A proline sits in a short loop between two helices, with a glycine and a valine just ahead of it. That is our landmark on the target, a bacteriophage CI repressor N-terminal domain-containing protein from Micrococcales. The structures and outcomes we are about to see are computed by a structural model, so they are plausible predictions that no measurement has checked.

Here is the target: MTNGITPSVEEKIFSRQDLAERYGVPVQTISIWKQKGYGPRSFRAGKYTRYRLSDILAWEESQVDASE

And here is the starting binder, an antibody Fv: VH: QVQLVQSGAEVKKPGASVKVSCKASGYTFTDDFMHWVRQAPGQGLEWMGRIDPDTGSAKYAPRLQDRVTMTRDTSTSTVYMELSSLRSEDTAVYYCARQGYDPFNILPEYWYWGQGTTVTVSS VL: DVVMTQSPLSLPVTLGQPASISCKSSQSVYELLGESQLNWFQQRPGQSPRRLIYKASKRDSGVPDRFSGSGSGTDFTLKISRVEAEDVGVYYCMQQTPSSATFGQGTRLEIK

In silico complex, binder last:
């Protein structure tokens, strides 16, 4: 059983444009990434593609760990 | 193949505005940022800002943000840079430049520059 | 406000000899996915600029292999292993963040 207190913190949700702003790339670059299976995990909210901050951070961390 | 063709030279008086156009062809206009860079006579390059032609969203150099506006018309594949409240120190060659953002780096010409537009501000 | 400082500002070089241009940033250059967003441009007399190097060290398409870039953080270098007559011009570094970009003041390369 959890401790009975649910945090009220909402996770930040990013649009494709928000993600493009984060990385400093054109929004079409984010679209191409998604088409090719590159970039953070996404989900759909209706017809719109969205990203959870936690998935963004996880993907970014995986890119650093790959050490290119 | 890629072409950026800019509007012709302009002569303006102090206090006026100028609007320079840059018509793109040979690539998908909405895929890549378009930058504006100027160069005063005998001086170095100064970045003015850039626009994402897909969204119309622009970022400007802080020194110029109060006077510069960048817009685009996707139906004509054209970006515009308007600079207001002109001063003599705004005399320069103004360039548009396409920047491709592709993490795979497969494009042969990543930065392509327009031919430049001379703007002269004199009394 | 990121300031990019180039040295030297004037670089006379004997044909066939190496050349080296320094670019120093007032703060660490933005990295995207581990790659410094630092570019080098060449402007030959009377021409529009041309990009030579991106991501600090990668040569753009069609750039001769005598050009190389290196560096990270705040210190970056452009090297020409053997200067040719066609290399005359002004060289600019440029850093880029998600919201802005800044050029260095330029280095004029001349054949002496």
């Amino acid at each position: 059983m959890t401790n009975g207190i649910t945090p009220s913190v909402e996770e930040k949700i990013f649009s494709r444009q928000d993600l493009a702003e984060r990385y400093g790339v054109p929004v079409q670059t984010i679209s191409i990434w998604k088409q090719k299976g590159y970039g953070p995990r996404s989900f759909r909210a209706g017809k719109y593609t969205r990203y959870r901050l936690s998935d963004i951070l996880a993907w970014e961390e995986s890119q650093v760990d790959a050490s290119e | 193949q890629v072409q950026l063709v800019q509007s012709g030279a302009e002569v303006k008086k102090p206090g006026a505005s100028v609007k320079v156009s840059c018509k793109a062809s040979g690539y998908t206009f909405t895929d890549d940022f378009m930058h504006w860079v100027r160069q005063a006579p005998g001086q170095g390059l100064e970045w003015m800002g850039r626009i994402d032609p897909d969204t119309g969203s622009a970022k400007y150099a802080p020194r110029l943000q109060d006077r510069v506006t960048m817009t685009r018309d996707t139906s004509t594949s054209t970006v515009y840079m308007e600079l207001s409240s002109l001063r003599s120190e705004d005399t320069a060659v103004y360039y548009c430049a396409r920047q491709g953002y592709d993490p795979f780096n497969i494009l042969p010409e990543y930065w392509y520059w327009g031919q430049g537009t001379t703007v002269t501000v004199s009394s | 406000d990121v300031v990019m400082t180039q040295s030297p500002l004037s670089l006379p070089v004997t044909l066939g000899q190496p050349a080296s241009i320094s670019c120093k940033s007032s703060q660490s250059v933005y990295e995207l996915l581990g790659e410094s967003q630092l570019n080098w441009f060449q402007q030959r007399p009377g021409q529009s600029p041309r990009r030579l190097i991106y991501k600090a060290s990668k040569r753009d398409s069609g750039v001769p292999d005598r050009f190389s870039g290196s560096g990270s953080g705040t210190d970056f270098t452009l090297k020409i292993s053997r200067v040719e007559a066609e290399d005359v011009g002004v060289y600019y570094c440029m850093q880029q963040t998600p919201s802005s970009a800044t050029f260095g003041q330029g280095t004029r390369l001349e054949i002496k």

We number each chain sequentially, without an antibody numbering scheme. Our landmark is target P26, and its loop, G24 to P26, faces the heavy chain, while the light chain lies against target Y23, G24, W59 and Q63. Each variant makes one edit to the best design so far, which we call the parent.

We begin with light-chain L32Y, in CDR-L1. Probably, the model says, this leaves the binder holding the target far less tightly. The leucine rests against target Y23, and with tyrosine there is no reliable pose to inspect. The larger, more rigid side chain may simply not fit. We keep the leucine.

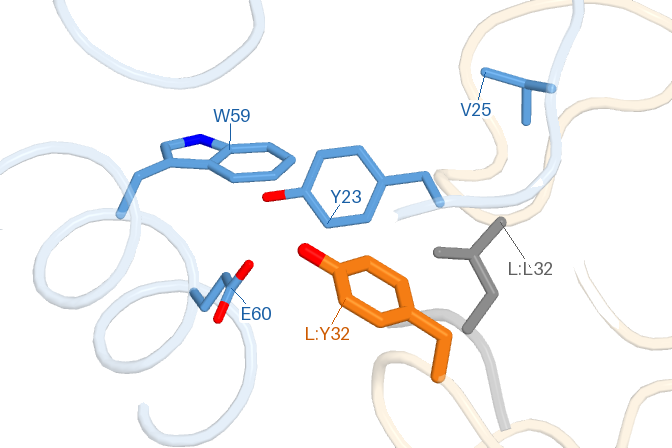
Light-chain L32Y is laid onto the parent's pose, with the old side chain in gray, the new one in orange, and target Y23, V25, W59 and E60 in blue. Each close-up shows one of several predicted models, with close polar atoms joined by dashes; some don't hold up in repeat predictions, and the text doesn't count them.

Binding with heavy-chain S57E, in CDR-H2, is predicted to worsen. The serine just grazes target Q17 and E21. The variant cannot be placed with confidence, but a longer, negative side chain beside E21 would plausibly be repelled. Serine stays.

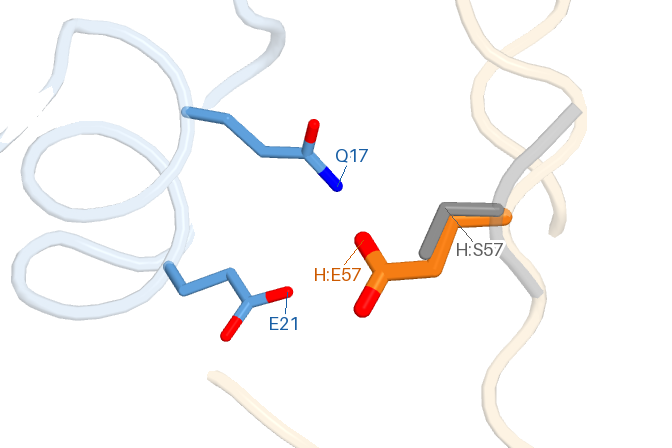
Heavy-chain S57E is shown beside target Q17 and E21.

The heavy-chain D52Y form, also edited in CDR-H2, is expected to grip the target far less tightly. The aspartate lies against target P26 and hydrogen-bonds to the backbone of V27. That residue begins a helix, where exposed backbone amides generally welcome a carboxylate. Tyrosine probably cannot take over that job, though its pose is uncertain. The parent stands.

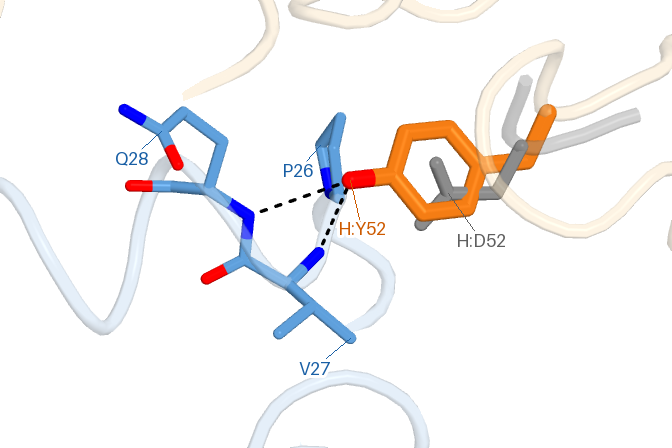
Heavy-chain D52Y is shown with target P26, V27 and Q28.

As a variant of the parent, heavy-chain F33A, in CDR-H1, is a much weaker predicted binder. The phenylalanine spans target G24, V25 and P26, and a flat ring is a natural partner for glycine and proline. Alanine yields no dependable pose, presumably because a methyl group covers so little of that loop. We keep the ring.

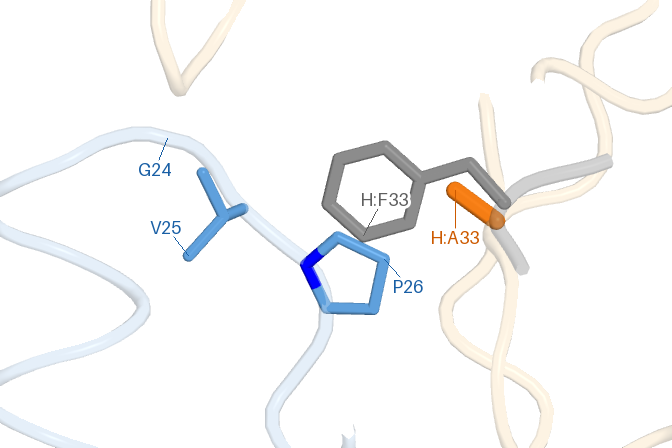
Heavy-chain F33A is laid onto the parent's pose beside target G24, V25 and P26.

Now take heavy-chain F33L. This probably leaves the modelled binder attached less tightly. Again the ring over target G24 to P26 is gone, and the new contacts are unresolved. The penalty is smaller than with alanine, which suggests that hydrophobic bulk replaces part of what the ring supplies. Phenylalanine stays.

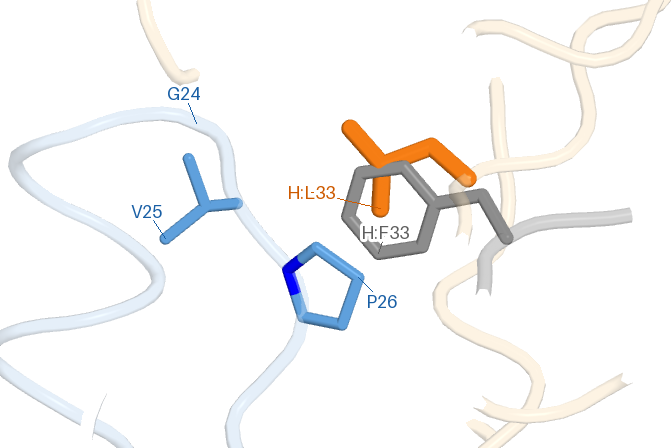
Heavy-chain F33L is shown with target G24, V25 and P26.

Predicted binding with heavy-chain D52I worsens sharply. Isoleucine could in principle lean on target P26 as the aspartate does, but its side chain cannot hydrogen-bond to the V27 backbone. That is a likely explanation, although we have no trustworthy pose to check it against. The edit is dropped.

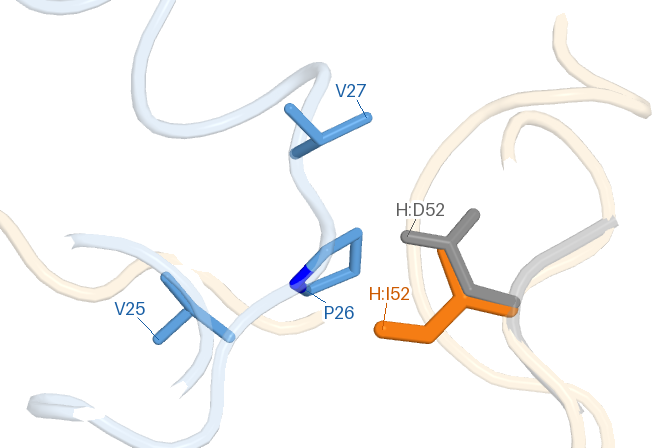
Heavy-chain D52I is laid onto the parent's pose near target V25, P26 and V27.

The light-chain P98S form, edited in CDR-L3, grips the target less tightly in the model. The proline nestles against target Y23 and G24, whereas the serine variant finds no convincing placement. Serine is more polar and more flexible, so it may cost both contact surface and loop shape. We keep the proline.

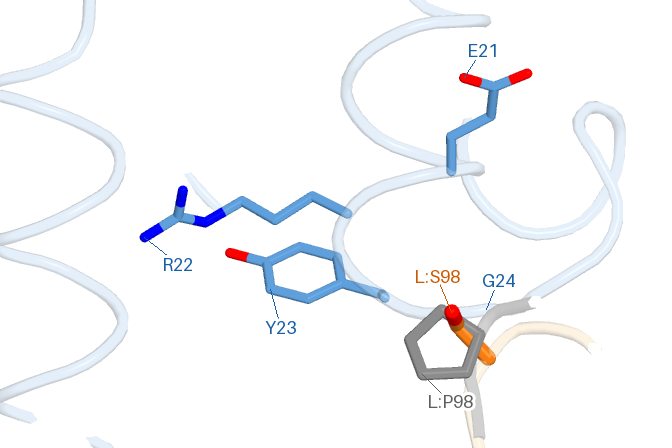
Light-chain P98S is shown with target E21, R22, Y23 and G24.

Set against the parent, heavy-chain Y101A, in CDR-H3, is predicted to be about as effective a binder. The tyrosine touches target V25 and P26, and its backbone hydrogen-bonds to T29. Alanine only brushes T29. So the tyrosine, for all its contacts, seems to bring little net benefit. With no clear gain, the parent stays.

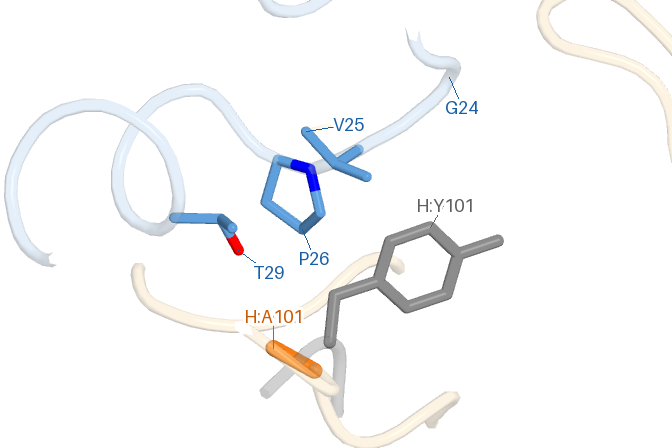
Heavy-chain Y101A is shown with target G24, V25, P26 and T29.

At the same position, consider heavy-chain Y101F. Probably, by this prediction, it leaves the binder holding the target more tightly. Phenylalanine keeps the contact with target V25, while the P26 contact and the backbone hydrogen bond to T29 drop out, so contacts alone do not explain the gain. Perhaps a ring is useful on this nonpolar patch, and the cost of partly burying a hydroxyl cancels that benefit. This variant becomes the parent.

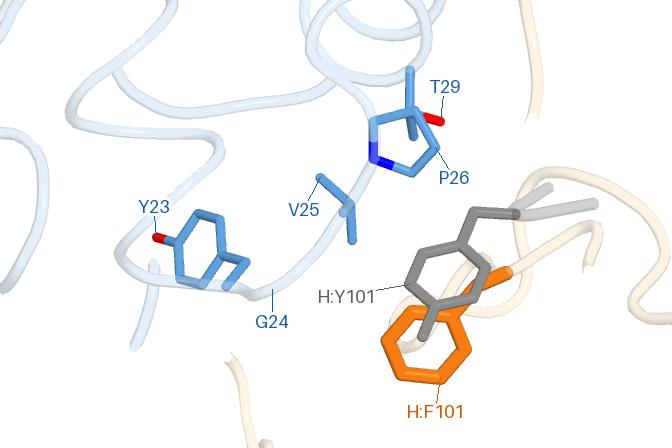
Heavy-chain Y101F is shown with target Y23, G24, V25, P26 and T29.

Binding with heavy-chain F101H is computed to worsen. Where phenylalanine leans on target V25, histidine lies against T29 and hydrogen-bonds to it. A new hydrogen bond has to pay for the water it displaces, and here it apparently does not make up for the lost hydrophobic contact. We keep phenylalanine.

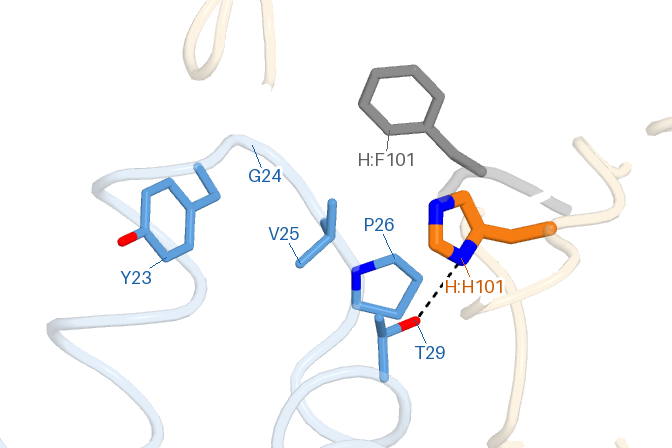
Heavy-chain F101H is shown with target Y23, G24, V25, P26 and T29.

The heavy-chain D52T form has a far looser predicted grip. Threonine is close to aspartate in size and can form hydrogen bonds, yet the model cannot settle on a pose for it. Taken with tyrosine and isoleucine, this suggests that the spot beside target P26 and the V27 backbone calls for the charge and geometry of the carboxylate. Aspartate stays.

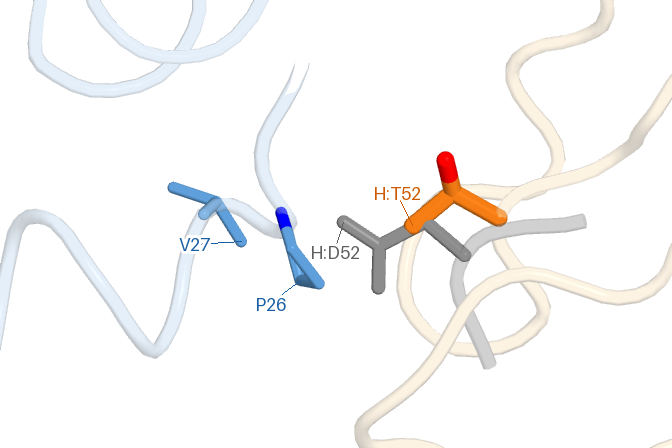
Heavy-chain D52T is shown beside target P26 and V27.

As a variant of the parent, heavy-chain D54Y, in CDR-H2, is a stronger predicted binder. The aspartate touches target V27 and Q28 and hydrogen-bonds to Q28. Tyrosine gives up that bond but still meets both residues, and its broad ring may cover them better. Notice how differently two nearby aspartates respond to the same substitution. We carry D54Y forward alongside Y101F.

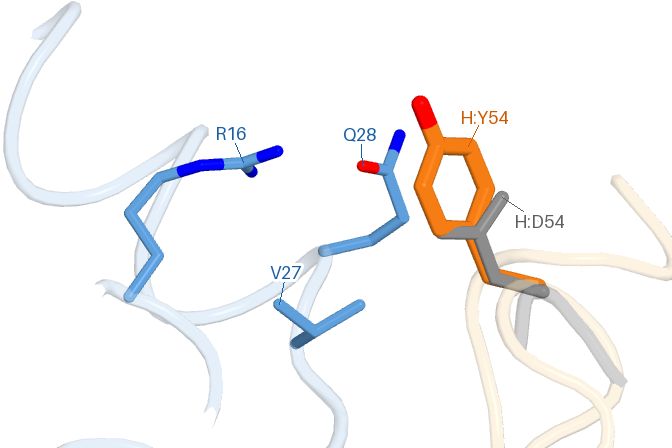
Heavy-chain D54Y is shown with target R16, V27 and Q28.

Next comes heavy-chain P108K, in CDR-H3, which probably tightens binding in the model. Neither proline nor lysine makes lasting contact with the target, but the interface shifts elsewhere. Heavy-chain D31 now meets target I32, the backbone of heavy-chain D102 hydrogen-bonds to target W33, and heavy-chain F104 moves from target Y38 to K36. Meanwhile heavy-chain T55 loses target V27, and heavy-chain I106 loses target K36. The effect looks indirect, perhaps because removing the proline lets the loop settle differently. P108K joins the parent.

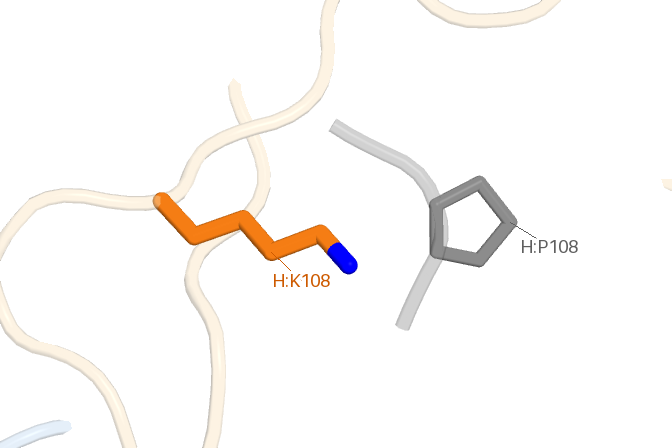
Heavy-chain P108K is shown with the old binder laid onto the new pose, and no target residue is near enough to draw.

Binding with heavy-chain F104T, also in CDR-H3, is expected to hold about steady. Phenylalanine lies along target K36, and threonine reaches both K36 and Y38. A small polar residue seems to serve here as well as a ring does. The parent is unchanged.

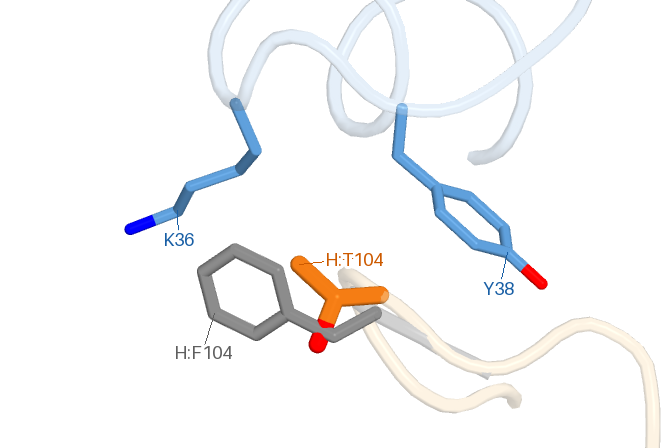
Heavy-chain F104T is shown beside target K36 and Y38.

The light-chain P98L form is predicted to grip less tightly. In this parent the proline sits against target G24, while leucine meets E21 instead. The disturbance spreads: heavy-chain F33 loses target G24, and heavy-chain D52 loses both target P26 and its hydrogen bond to the V27 backbone. Since serine also falls short, the compact, rigid proline may help seat both chains on the loop. It stays.

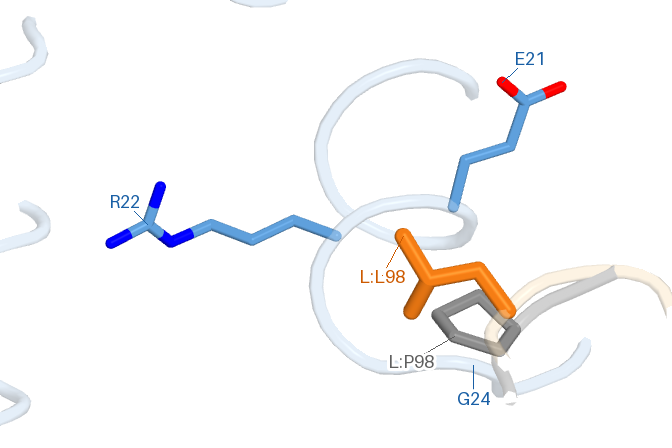
Light-chain P98L is shown with target E21, R22 and G24.

Compared with the parent, heavy-chain F101W is computed to be a roughly equal binder. Phenylalanine by now touches target V25, P26 and T29. Tryptophan keeps those and adds W33, and heavy-chain T55 regains target V27. Another largely nonpolar ring evidently fits, but the extra contact brings no clear gain, so we stay with phenylalanine.

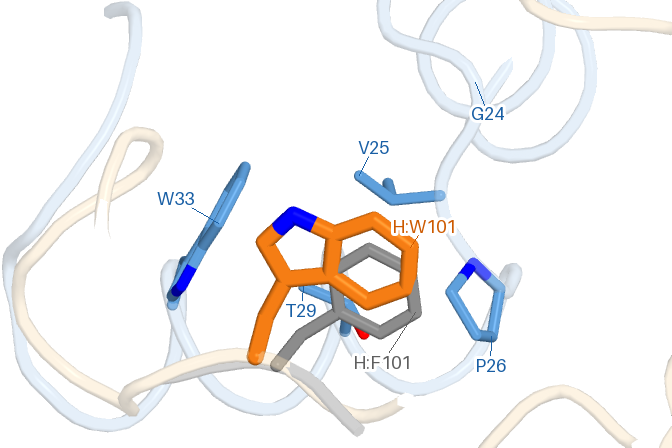
Heavy-chain F101W is shown with target G24, V25, P26, T29 and W33.

Now consider heavy-chain F33M. The prediction is that it probably leaves the binder holding less tightly. Methionine keeps the ring's contacts with target V25 and P26 but misses G24, while heavy-chain T55 picks up target V27. As with leucine, a nonaromatic hydrophobic side chain seems only a partial substitute for a flat face. The parent stands.

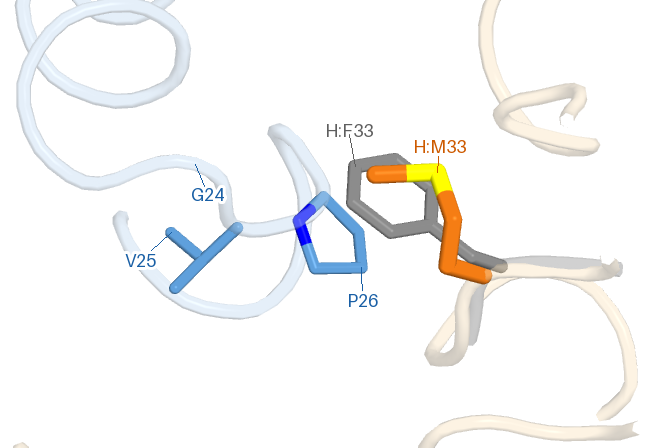
Heavy-chain F33M is shown with target G24, V25 and P26.

Modelled binding with heavy-chain P103D, in CDR-H3, holds at about the same level. The proline only skims target I32, W33, K36 and Y38, and aspartate settles against I32. A position so lightly engaged may have room for quite different chemistry. The edit is not carried forward.

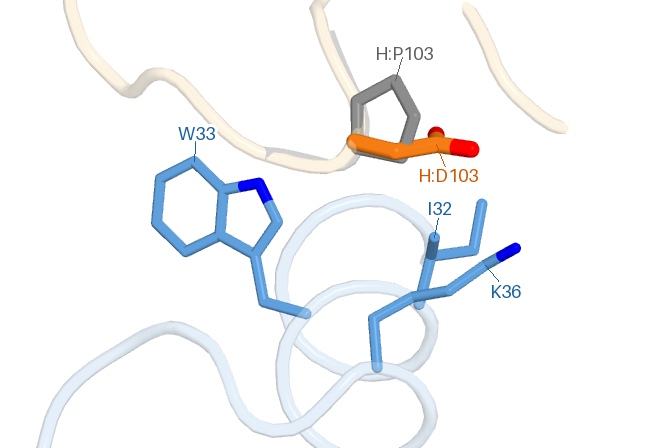
Heavy-chain P103D is shown with target I32, W33 and K36.

The best design of the series therefore carries heavy-chain D54Y, Y101F and P108K. It is predicted to bind far better than the starting design, and its interface is modelled with confidence.

Here is its sequence: VH: QVQLVQSGAEVKKPGASVKVSCKASGYTFTDDFMHWVRQAPGQGLEWMGRIDPYTGSAKYAPRLQDRVTMTRDTSTSTVYMELSSLRSEDTAVYYCARQGFDPFNILKEYWYWGQGTTVTVSS VL: DVVMTQSPLSLPVTLGQPASISCKSSQSVYELLGESQLNWFQQRPGQSPRRLIYKASKRDSGVPDRFSGSGSGTDFTLKISRVEAEDVGVYYCMQQTPSSATFGQGTRLEIK

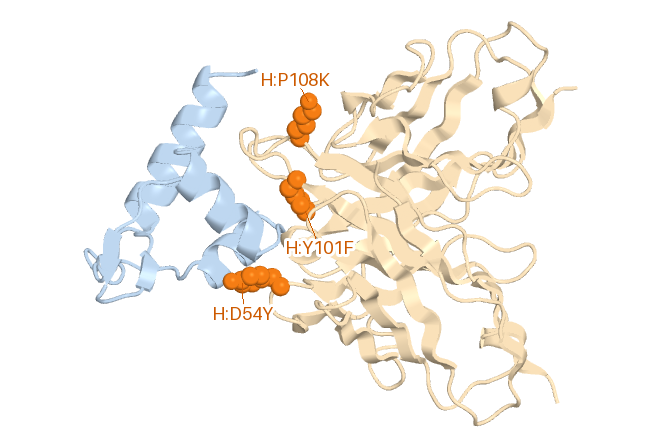
The whole final complex is shown with the target in pale blue, the binder in pale orange, and the side chains from heavy-chain D54Y, Y101F and P108K as orange spheres.

So what does this target want? The predictions favor a close fit around its P26 loop: a phenylalanine at heavy-chain 33 to cover target G24 to P26, an aspartate at heavy-chain 52 to meet the target's V27 backbone, and a proline at light-chain 98 against target G24. Beside that core, they favor tyrosine at heavy-chain 54 over target V27 and Q28, and a largely nonpolar ring, phenylalanine or tryptophan, at heavy-chain 101. Away from the contact surface, they prefer lysine to proline at heavy-chain 108.

Heavy-chain 103 and 104 each tolerate the polar replacement tried. Heavy-chain I106 lies among target Y23, W33, Y38 and W59, and light-chain L33 against target E60, Q63 and V64, although no variant tests what they contribute.

As for what to avoid, the predictions argue against tyrosine in place of leucine at light-chain 32, glutamate at heavy-chain 57 beside target E21, and histidine at heavy-chain 101. Above all, they argue against giving up the ring at heavy-chain 33 or the carboxylate at heavy-chain 52.